Researcher: The target is a bacterial maltose O-acetyltransferase: MALGGITIEDNVQIGPNVTLLTANHDIKQMNILNTKPIHIKQGAWIGARAIILPGITIGEHAIVGAGSVVTKSVANFDVVAGNPAKVIKRNGESHG

The starting binder is an antibody Fv: VH: QVQLQQWGAGLLKPSETLSLTCGVYGESLSDDGWSWVRQPPGKRLEWIGEILPDGRTFYHPSLKSRVTISLDMSKNQFSLNLTSVTAADTAVYFCARFILADQLTLDPWGQGTLVTVSS VL: DIQMTQSPSFVSASVGDRVTITCRASQGIDDNLAWYQQKPGKAPKLVIYAASNLHSGVPSRFSGSGSGTEFTLTISSLQPEDFATYYCQHGYEDGSFGQGTKLEIK

The two are predicted to dock like this:
Amino acid sequence: MALGGITIEDNVQIGPNVTLLTANHDIKQMNILNTKPIHIKQGAWIGARAIILPGITIGEHAIVGAGSVVTKSVANFDVVAGNPAKVIKRNGESHG
Amino acid sequence: QVQLQQWGAGLLKPSETLSLTCGVYGESLSDDGWSWVRQPPGKRLEWIGEILPDGRTFYHPSLKSRVTISLDMSKNQFSLNLTSVTAADTAVYFCARFILADQLTLDPWGQGTLVTVSS
Amino acid sequence: DIQMTQSPSFVSASVGDRVTITCRASQGIDDNLAWYQQKPGKAPKLVIYAASNLHSGVPSRFSGSGSGTEFTLTISSLQPEDFATYYCQHGYEDGSFGQGTKLEIK
């Protein structure tokens, strides 16, 4: 159930069977306070079977490893993996 | 089941550039990361670096100034270039898949290529 | 850099023995630790991932434990095919390997 919206910016790659969750709320309240949108920013790469929890922003050019469960927003250029996902690499720029 | 096959010249003179290629079969390069590891004769495995699906690279600090890892998406291959080689670069070089799932490990590995730098 | 230190560097043991190999990280790496087995002339093979999870096809006599900075690989009843060099590795930014533990069977 994707209440509260999903925004996907340009050049995002999303693998098969990715789950985007936007609702874990008390529906007795007729407002969007309990609905948490997902925002996937430009150039992000999300691996197959990843699960993105409500209210998560996936930063620009961030990488989410396949099968990961993303419980916290991912900074731009970070690489995360696991359940719960943890940062495994930051700012993957090379001075070569 | 993913398989890696590697190739490249195995005998170099000092100051030349080492160039190795690894072909990936059974998976697209865009699905995981891709690593190079070397092992000097009788010594430990030494991680060289890796390239991620978005083209970003991570290199061992001691090699960073001489190493380049590249993707060729059209051929589903990735490569290692190491410039200005010396006898200290003599080693067996392995390519491997860096699994971006929750494992954070190298599996599978290529067959290995012995690179000898003449003295 | 996160440095990985293995001990012992060398083990000589008999079939049926219990063997334990230790890996220490210079800073915390959570459970981001793998163990590899390498036989002479071959590429390494993954044995344990995420500190304690057995890779597919690896015999149940192998086990891994630890988190943070201290990790162990245990072979509960050594078999002749287990002679090899064993390496630990973390998967963080520099991907360093331990120096290896050579296991010989008598």
């Amino acid at each position: 159930m994707a209440l509260g919206g999903i925004t996907i910016e340009d050049n995002v790659q999303i693998g098969p069977n990715v789950t985007l969750l936007t609702a874990n709320h008390d529906i007795k309240q007729m407002n969007i306070l309990n609905t948490k949108p997902i925002h996937i920013k430009q150039g992000a790469w999300i691996g197959a079977r990843a699960i993105i929890l409500p209210g998560i922003t996936i930063g620009e050019h961030a990488i989410v490893g396949a099968g990961s469960v993303v419980t916290k927003s991912v900074a731009n250029f970070d690489v995360v993996a696991g359940n719960p996902a943890k940062v495994i690499k930051r700012n993957g720029e090379s001075h070569g | 089941q993913v398989q890696l096959q590697q190739w490249g010249a195995g005998l170099l003179k000092p100051s030349e550039t080492l160039s190795l290629t690894c072909g990936v079969y059974g998976e697209s390069l865009s699905d995981d990361g891709w690593s190079w590891v070397r092992q000097p004769p009788g010594k430990r495995l030494e991680w060289i670096g890796e390239i991620l699906p978005d083209g970003r690279t991570f290199y061992h600090p001691s090699l960073k100034s001489r190493v380049t890892i590249s993707l060729d998406m059209s051929k589903n291959q990735f490569s290692l270039n190491l410039t200005s080689v010396t006898a200290a670069d003599t080693a067996v070089y392995f390519c491997a898949r860096f699994i971006l799932a929750d494992q954070l490990t190298l599996d599978p590995w290529g067959q290995g290529t012995l690179v000898t730098v003449s003295s | 850099d996160i440095q990985m230190t293995q001990s012992p560097s060398f083990v000589s043991a008999s079939v049926g023995d219990r063997v334990t190999i230790t890996c220490r990280a210079s800073q915390g790496i959570d459970d981001n630790l793998a163990w590899y087995q390498q036989k002479p002339g071959k590429a390494p093979k993954l044995v344990i991932y995420a500190a304690s999870n057995l890779h597919s096809g690896v015999p149940s006599r192998f086990s891994g434990s630890g988190s943070g900075t201290e990790f162990t690989l245990t072979i509960s009843s050594l078999q002749p095919e287990d002679f090899a060099t064993y390496y630990c590795q973390h998967g963080y930014e520099d991907g360093s390997f331990g120096q290896g533990t050579k296991l010989e069977i008598k």

Where do they meet?

Modeller: Numbering each chain sequentially, the site spans target strands V79, A81 and K86 to K89, plus loops bearing W45, I63 and A66. VH covers hydrophobic side chains there and pairs its E50 with target K89, while VL reaches target I88 and K89. Every structure, gain and loss described here is a computational estimate, not a measurement.

Researcher: What does the first step, VH L100->R/D102->G in CDR-H3, do?

Modeller: It gives a predicted loss. VH L100 originally rests against target W45, and VH D102 against target G82. The variant cannot be placed reliably, but arginine may suit the hydrophobic surface poorly, and glycine may loosen the loop.

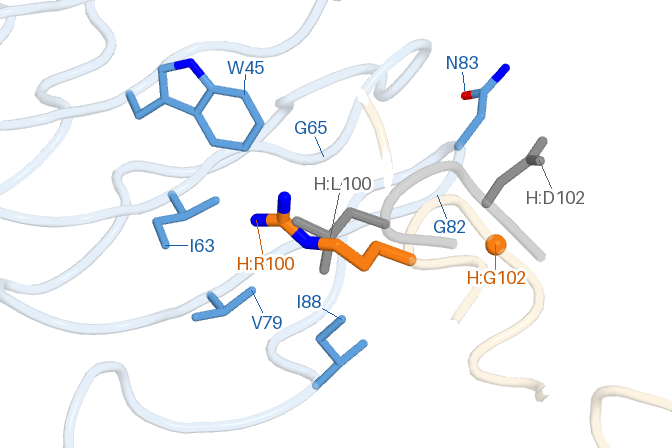
VH L100->R/D102->G near target W45 and G82, with old side chains gray, new ones orange and target residues blue. Dashes in these pictures mark polar contacts in a single prediction; some don't hold up in repeat predictions, and the text doesn't count them.

Researcher: And VH R56->L/L100->Q, in CDR-H2 and CDR-H3?

Modeller: This is a poorer predicted binder than the start. VH R56 hydrogen-bonds to the backbone of target H61 and F77, which a leucine side chain cannot do, and glutamine makes the partner of target W45 polar. Either could matter, though the new pose is uncertain.

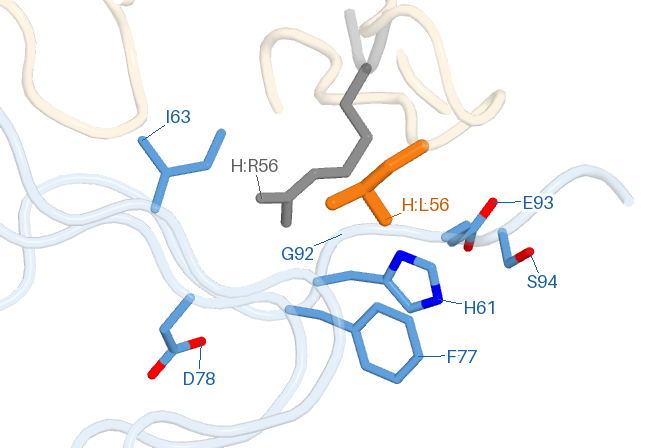
VH R56->L with target H61, I63 and F77.

Researcher: What about VH R56->D/Y59->H, both in CDR-H2?

Modeller: The modelled interface deteriorates, with no dependable pose. VH Y59 has no persistent target contact to lose, so suspicion falls on the short, acidic aspartate, which cannot donate arginine's hydrogen bonds.

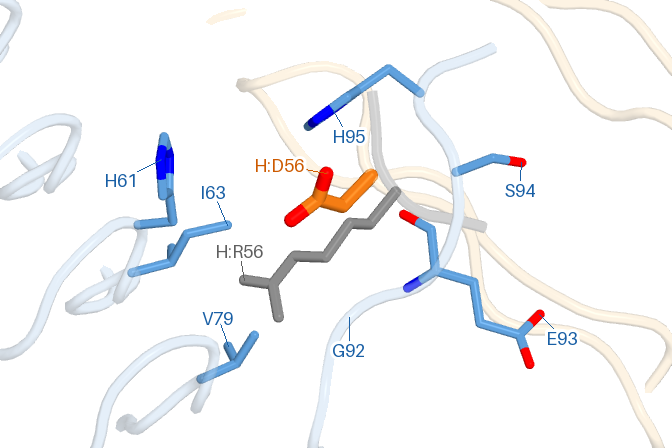
VH R56->D with target H61, I63 and V79.

Researcher: How does VL E93->Q/D94->Y in CDR-L3 fare?

Modeller: It brings a large predicted gain and becomes the current lead. VL Q93 keeps glutamate's backbone hydrogen bond to target K89, lies against that lysine, pairs backbones with target I88 and bonds to the backbone of target R90. VH D102 gains a backbone bond with target A66, while VL Y92 loses its bond to target K89.

Glutamine's amide can donate hydrogen bonds, which plausibly suits this strand. VL position 94 makes no lasting contact before or after, but its share of the gain cannot be separated.

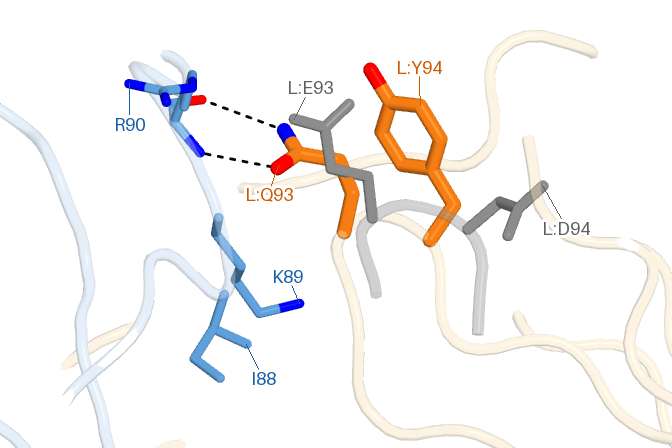
VL E93->Q/D94->Y with target I88, K89 and R90.

Researcher: What follows from VH L100->E/VL N32->T, the latter in CDR-L1?

Modeller: A large predicted loss. In the current lead, VH L100 contacts target W45 and pairs backbones with target A66, whereas VL N32 only grazes target I88. The variant's placement is unclear, but burying a charge on that hydrophobic patch is probably costly.

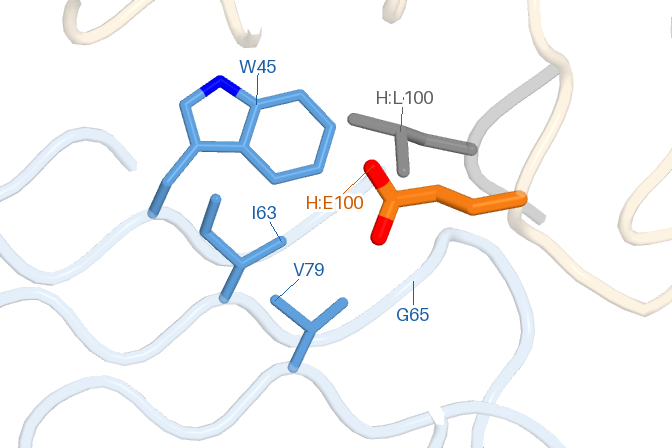
VH L100->E, overlaid on the earlier design's pose, with target W45, I63 and V79.

Researcher: And VH L52->E/P53->L in CDR-H2?

Modeller: The modelled interface deteriorates sharply. VH L52 sits on target I63, and VH P53 on target W45. Without a trustworthy new pose, I can only infer that glutamate mismatches the nonpolar surface, or that losing proline reshapes the loop.

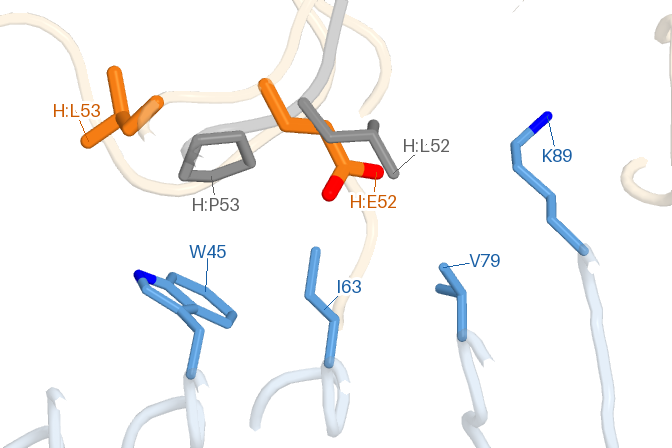
VH L52->E/P53->L, overlaid on the earlier design's pose, with target W45 and I63.

Researcher: What does VH D54->Q/VL G91->Y do, in CDR-H2 and CDR-L3?

Modeller: The modelled interface improves, making this the current lead. VH D54 only brushes target H61 and I63, whereas Q54 hydrogen-bonds to the backbone of target N11 and G43 and lies against target Q13 and W45. VL position 91 stays marginal to target I88 and K89. Other contacts shift: target K89 gains VH L52 and loses VH F98, and target N91 loses VH R56 and F58. Glutamine's reach and donor group seem the likeliest explanation, though the mutations come together.

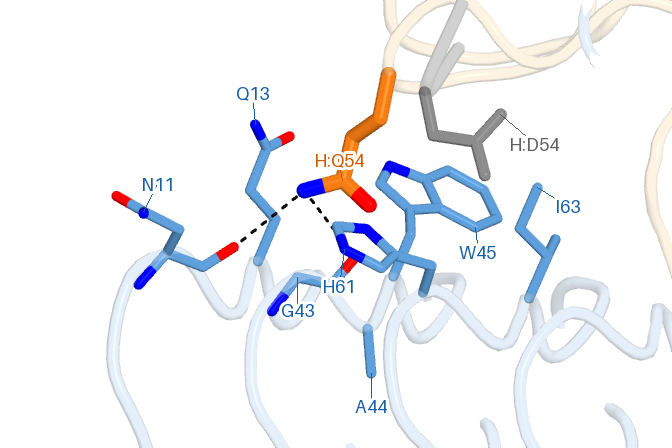
VH D54->Q with target N11, Q13, G43 and W45.

Researcher: How about VH F98->W/A101->V in CDR-H3?

Modeller: It is a much poorer predicted binder. VH W98 meets target I88 and K89 more fully than phenylalanine does, and VH V101 keeps alanine's contact with target A66. However, VH L52, Q54 and L100 lose their contacts with target K89, N11 and I63, respectively. The added bulk may displace its neighbours.

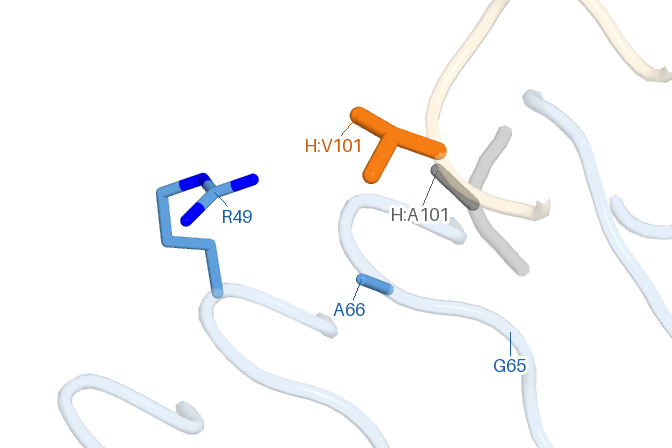
VH A101->V with target R49, G65 and A66.

Researcher: And the step VH Q54->N/D102->M?

Modeller: A predicted loss. The shorter VH N54 engages target H61 and I63 instead of N11 and G43, and VH R56 loses its bond to target H61. VH M102 still touches target G67 and G82 but lacks the backbone bond with target A66. An amide may need glutamine's length here, although methionine could share the blame.

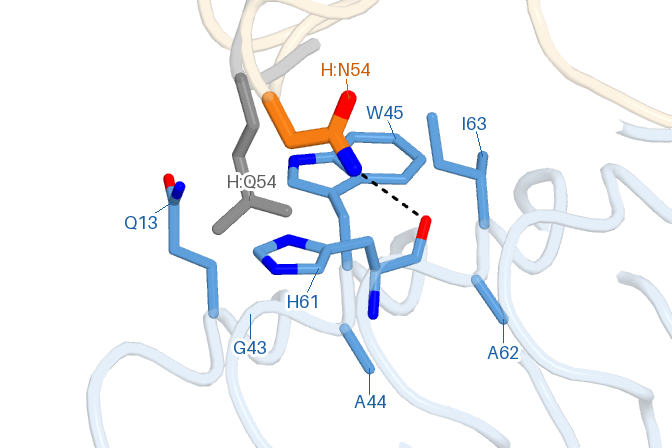
VH Q54->N with target G43, W45, H61 and I63.

Researcher: What happens with VH Q54->D/L100->F?

Modeller: The modelled interface deteriorates greatly. VH D54 trades glutamine's hydrogen bonds for contact with target I63. VH F100 keeps leucine's packing and adds target V79, yet both it and VH D102 lose their backbone bonds with target A66. Extra hydrophobic contact apparently does not make up for those bonds.

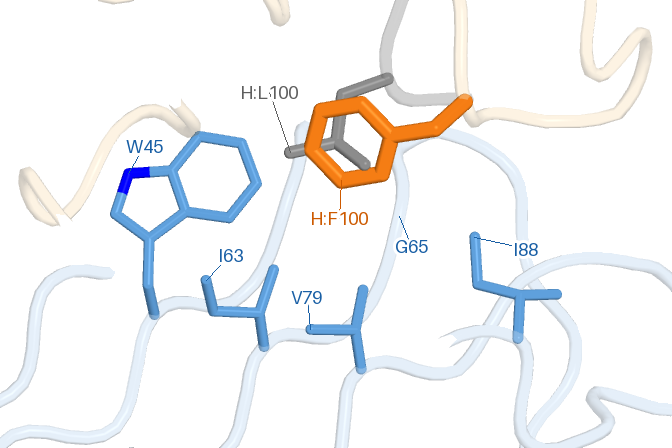
VH L100->F with target W45, I63, G65 and V79.

Researcher: And VH Q54->D/D102->L?

Modeller: Again a large predicted loss, this time without a credible pose. Aspartate cannot donate VH Q54's bonds to target N11 and G43, and leucine may disturb the fit of VH position 102 against target A66, G67 and G82.

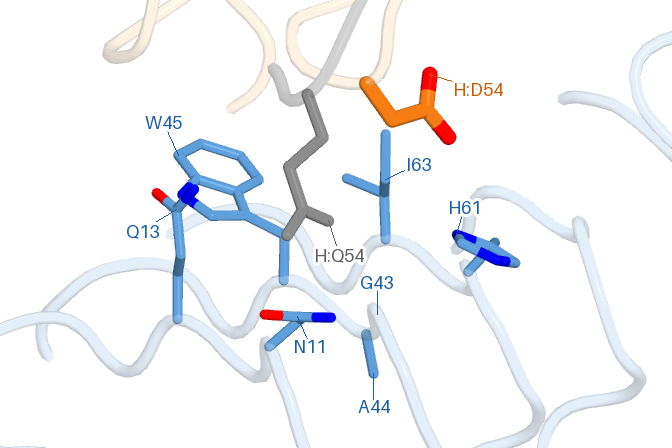
VH Q54->D with target N11, G43 and W45.

Researcher: What about VH D102->Y/VL Y92->I, in CDR-H3 and CDR-L3?

Modeller: This is a poorer predicted binder. VH Y102 only skims target A66 and G82, losing the backbone bond, while VL I92 preserves contact with target I88. VH Q54 also loses target N11 and Q13. A bulky ring may fit badly against these small target loop residues.

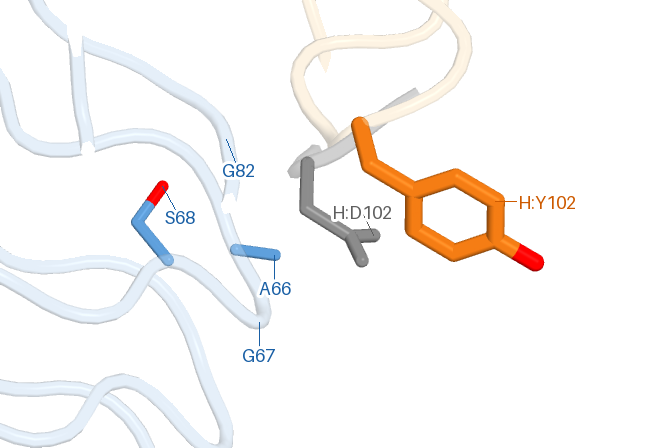
VH D102->Y with target A66, G67 and G82.

Researcher: In those same loops, what does VH T105->G/VL Y91->L do?

Modeller: It yields a predicted gain and becomes the current lead. VH position 105 has no stable target contact either way, and VL L91 just grazes target I88, where tyrosine grazes K89 too. VH F98 regains target K89, while VH Q54 loses target Q13 and VH L104 loses target A81. These contacts do not clearly explain the gain.

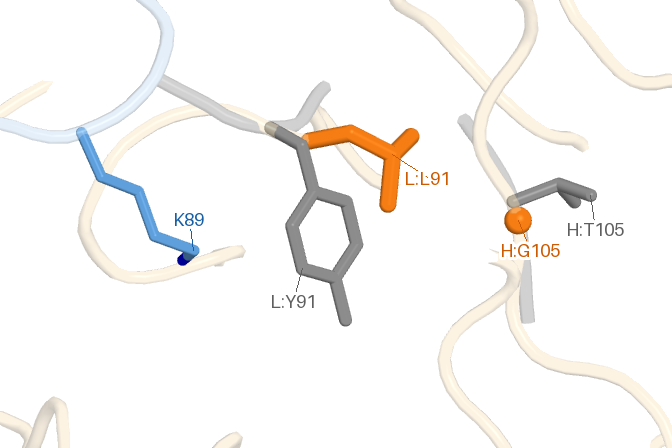
VH T105->G/VL Y91->L with target K89.

Researcher: And VH D31->N/P53->A, in CDR-H1 and CDR-H2?

Modeller: The predicted loss is large. VH N31 drops aspartate's faint contact with target W45, and VH A53 hardly reaches the ring that proline rests on. VH S30 loses its hydrogen bond to target W45, VH Q54 its bond to target N11, and VH L52 its contact with target K89. Proline may supply both packing and loop shape.

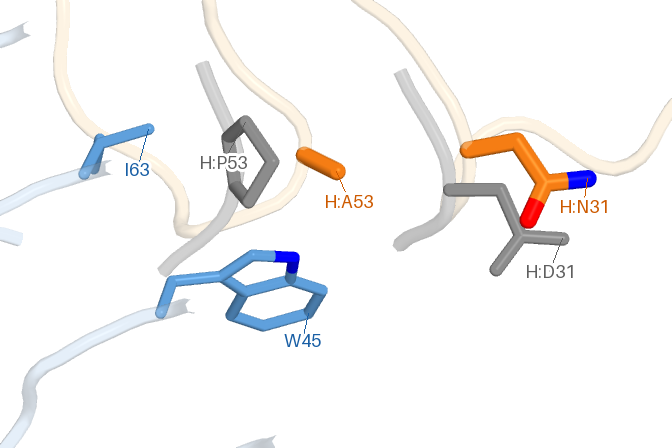
VH D31->N/P53->A with target W45 and I63.

Researcher: How does VH F58->Y/VL Y92->D fare, in CDR-H2 and CDR-L3?

Modeller: The modelled interface deteriorates. VH Y58 retains target V79 and K89 and adds G92, and VH T57 gains hydrogen bonds with target E93. But VL D92 largely gives up tyrosine's contact with target I88, and VH Q54 loses its bond to target N11. Uncovering the isoleucine may outweigh the additions.

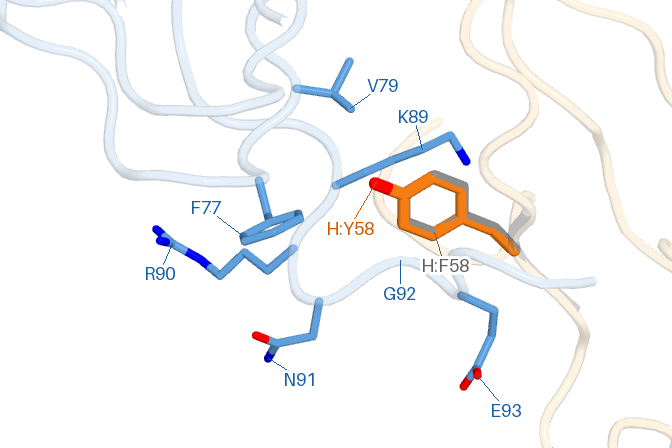
VH F58->Y with target V79, K89 and G92.

Researcher: Which design is best overall?

Modeller: The one carrying VH D54->Q/T105->G and VL G91->L/E93->Q/D94->Y, a far better predicted binder than the start: VH: QVQLQQWGAGLLKPSETLSLTCGVYGESLSDDGWSWVRQPPGKRLEWIGEILPQGRTFYHPSLKSRVTISLDMSKNQFSLNLTSVTAADTAVYFCARFILADQLGLDPWGQGTLVTVSS VL: DIQMTQSPSFVSASVGDRVTITCRASQGIDDNLAWYQQKPGKAPKLVIYAASNLHSGVPSRFSGSGSGTEFTLTISSLQPEDFATYYCQHLYQYGSFGQGTKLEIK

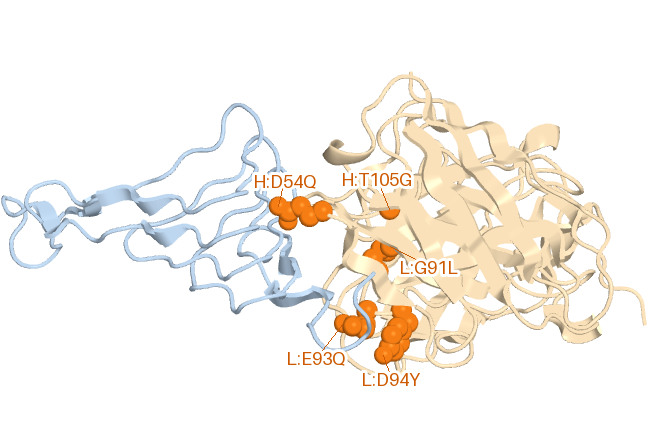
The whole final complex, with the target pale blue, the binder pale orange and side chains differing from the start as orange spheres.

Researcher: So what does this target want from a binder?

Modeller: The predictions favor snug hydrophobic packing surrounded by hydrogen bonds to the target backbone. Nonpolar VH L52, P53, F58 and L100 cover target W45, I63 and V79, while VH L104 and VL Y92 cover target I88. Long hydrogen-bond donors suit VH positions 54 and 56 and VL position 93: glutamine, arginine and glutamine, respectively. VH L100 and D102 pair backbones with target A66, and acidic VH E50 and VL D30 form salt bridges with target K89 and K86.

Because the mutations come in pairs, individual preferences remain inferences. Still, the predictions argue against charged or polar residues at the hydrophobic positions, against shortening VH Q54 or R56, against replacing VH P53, and against added bulk at VH positions 98 and 100 to 102.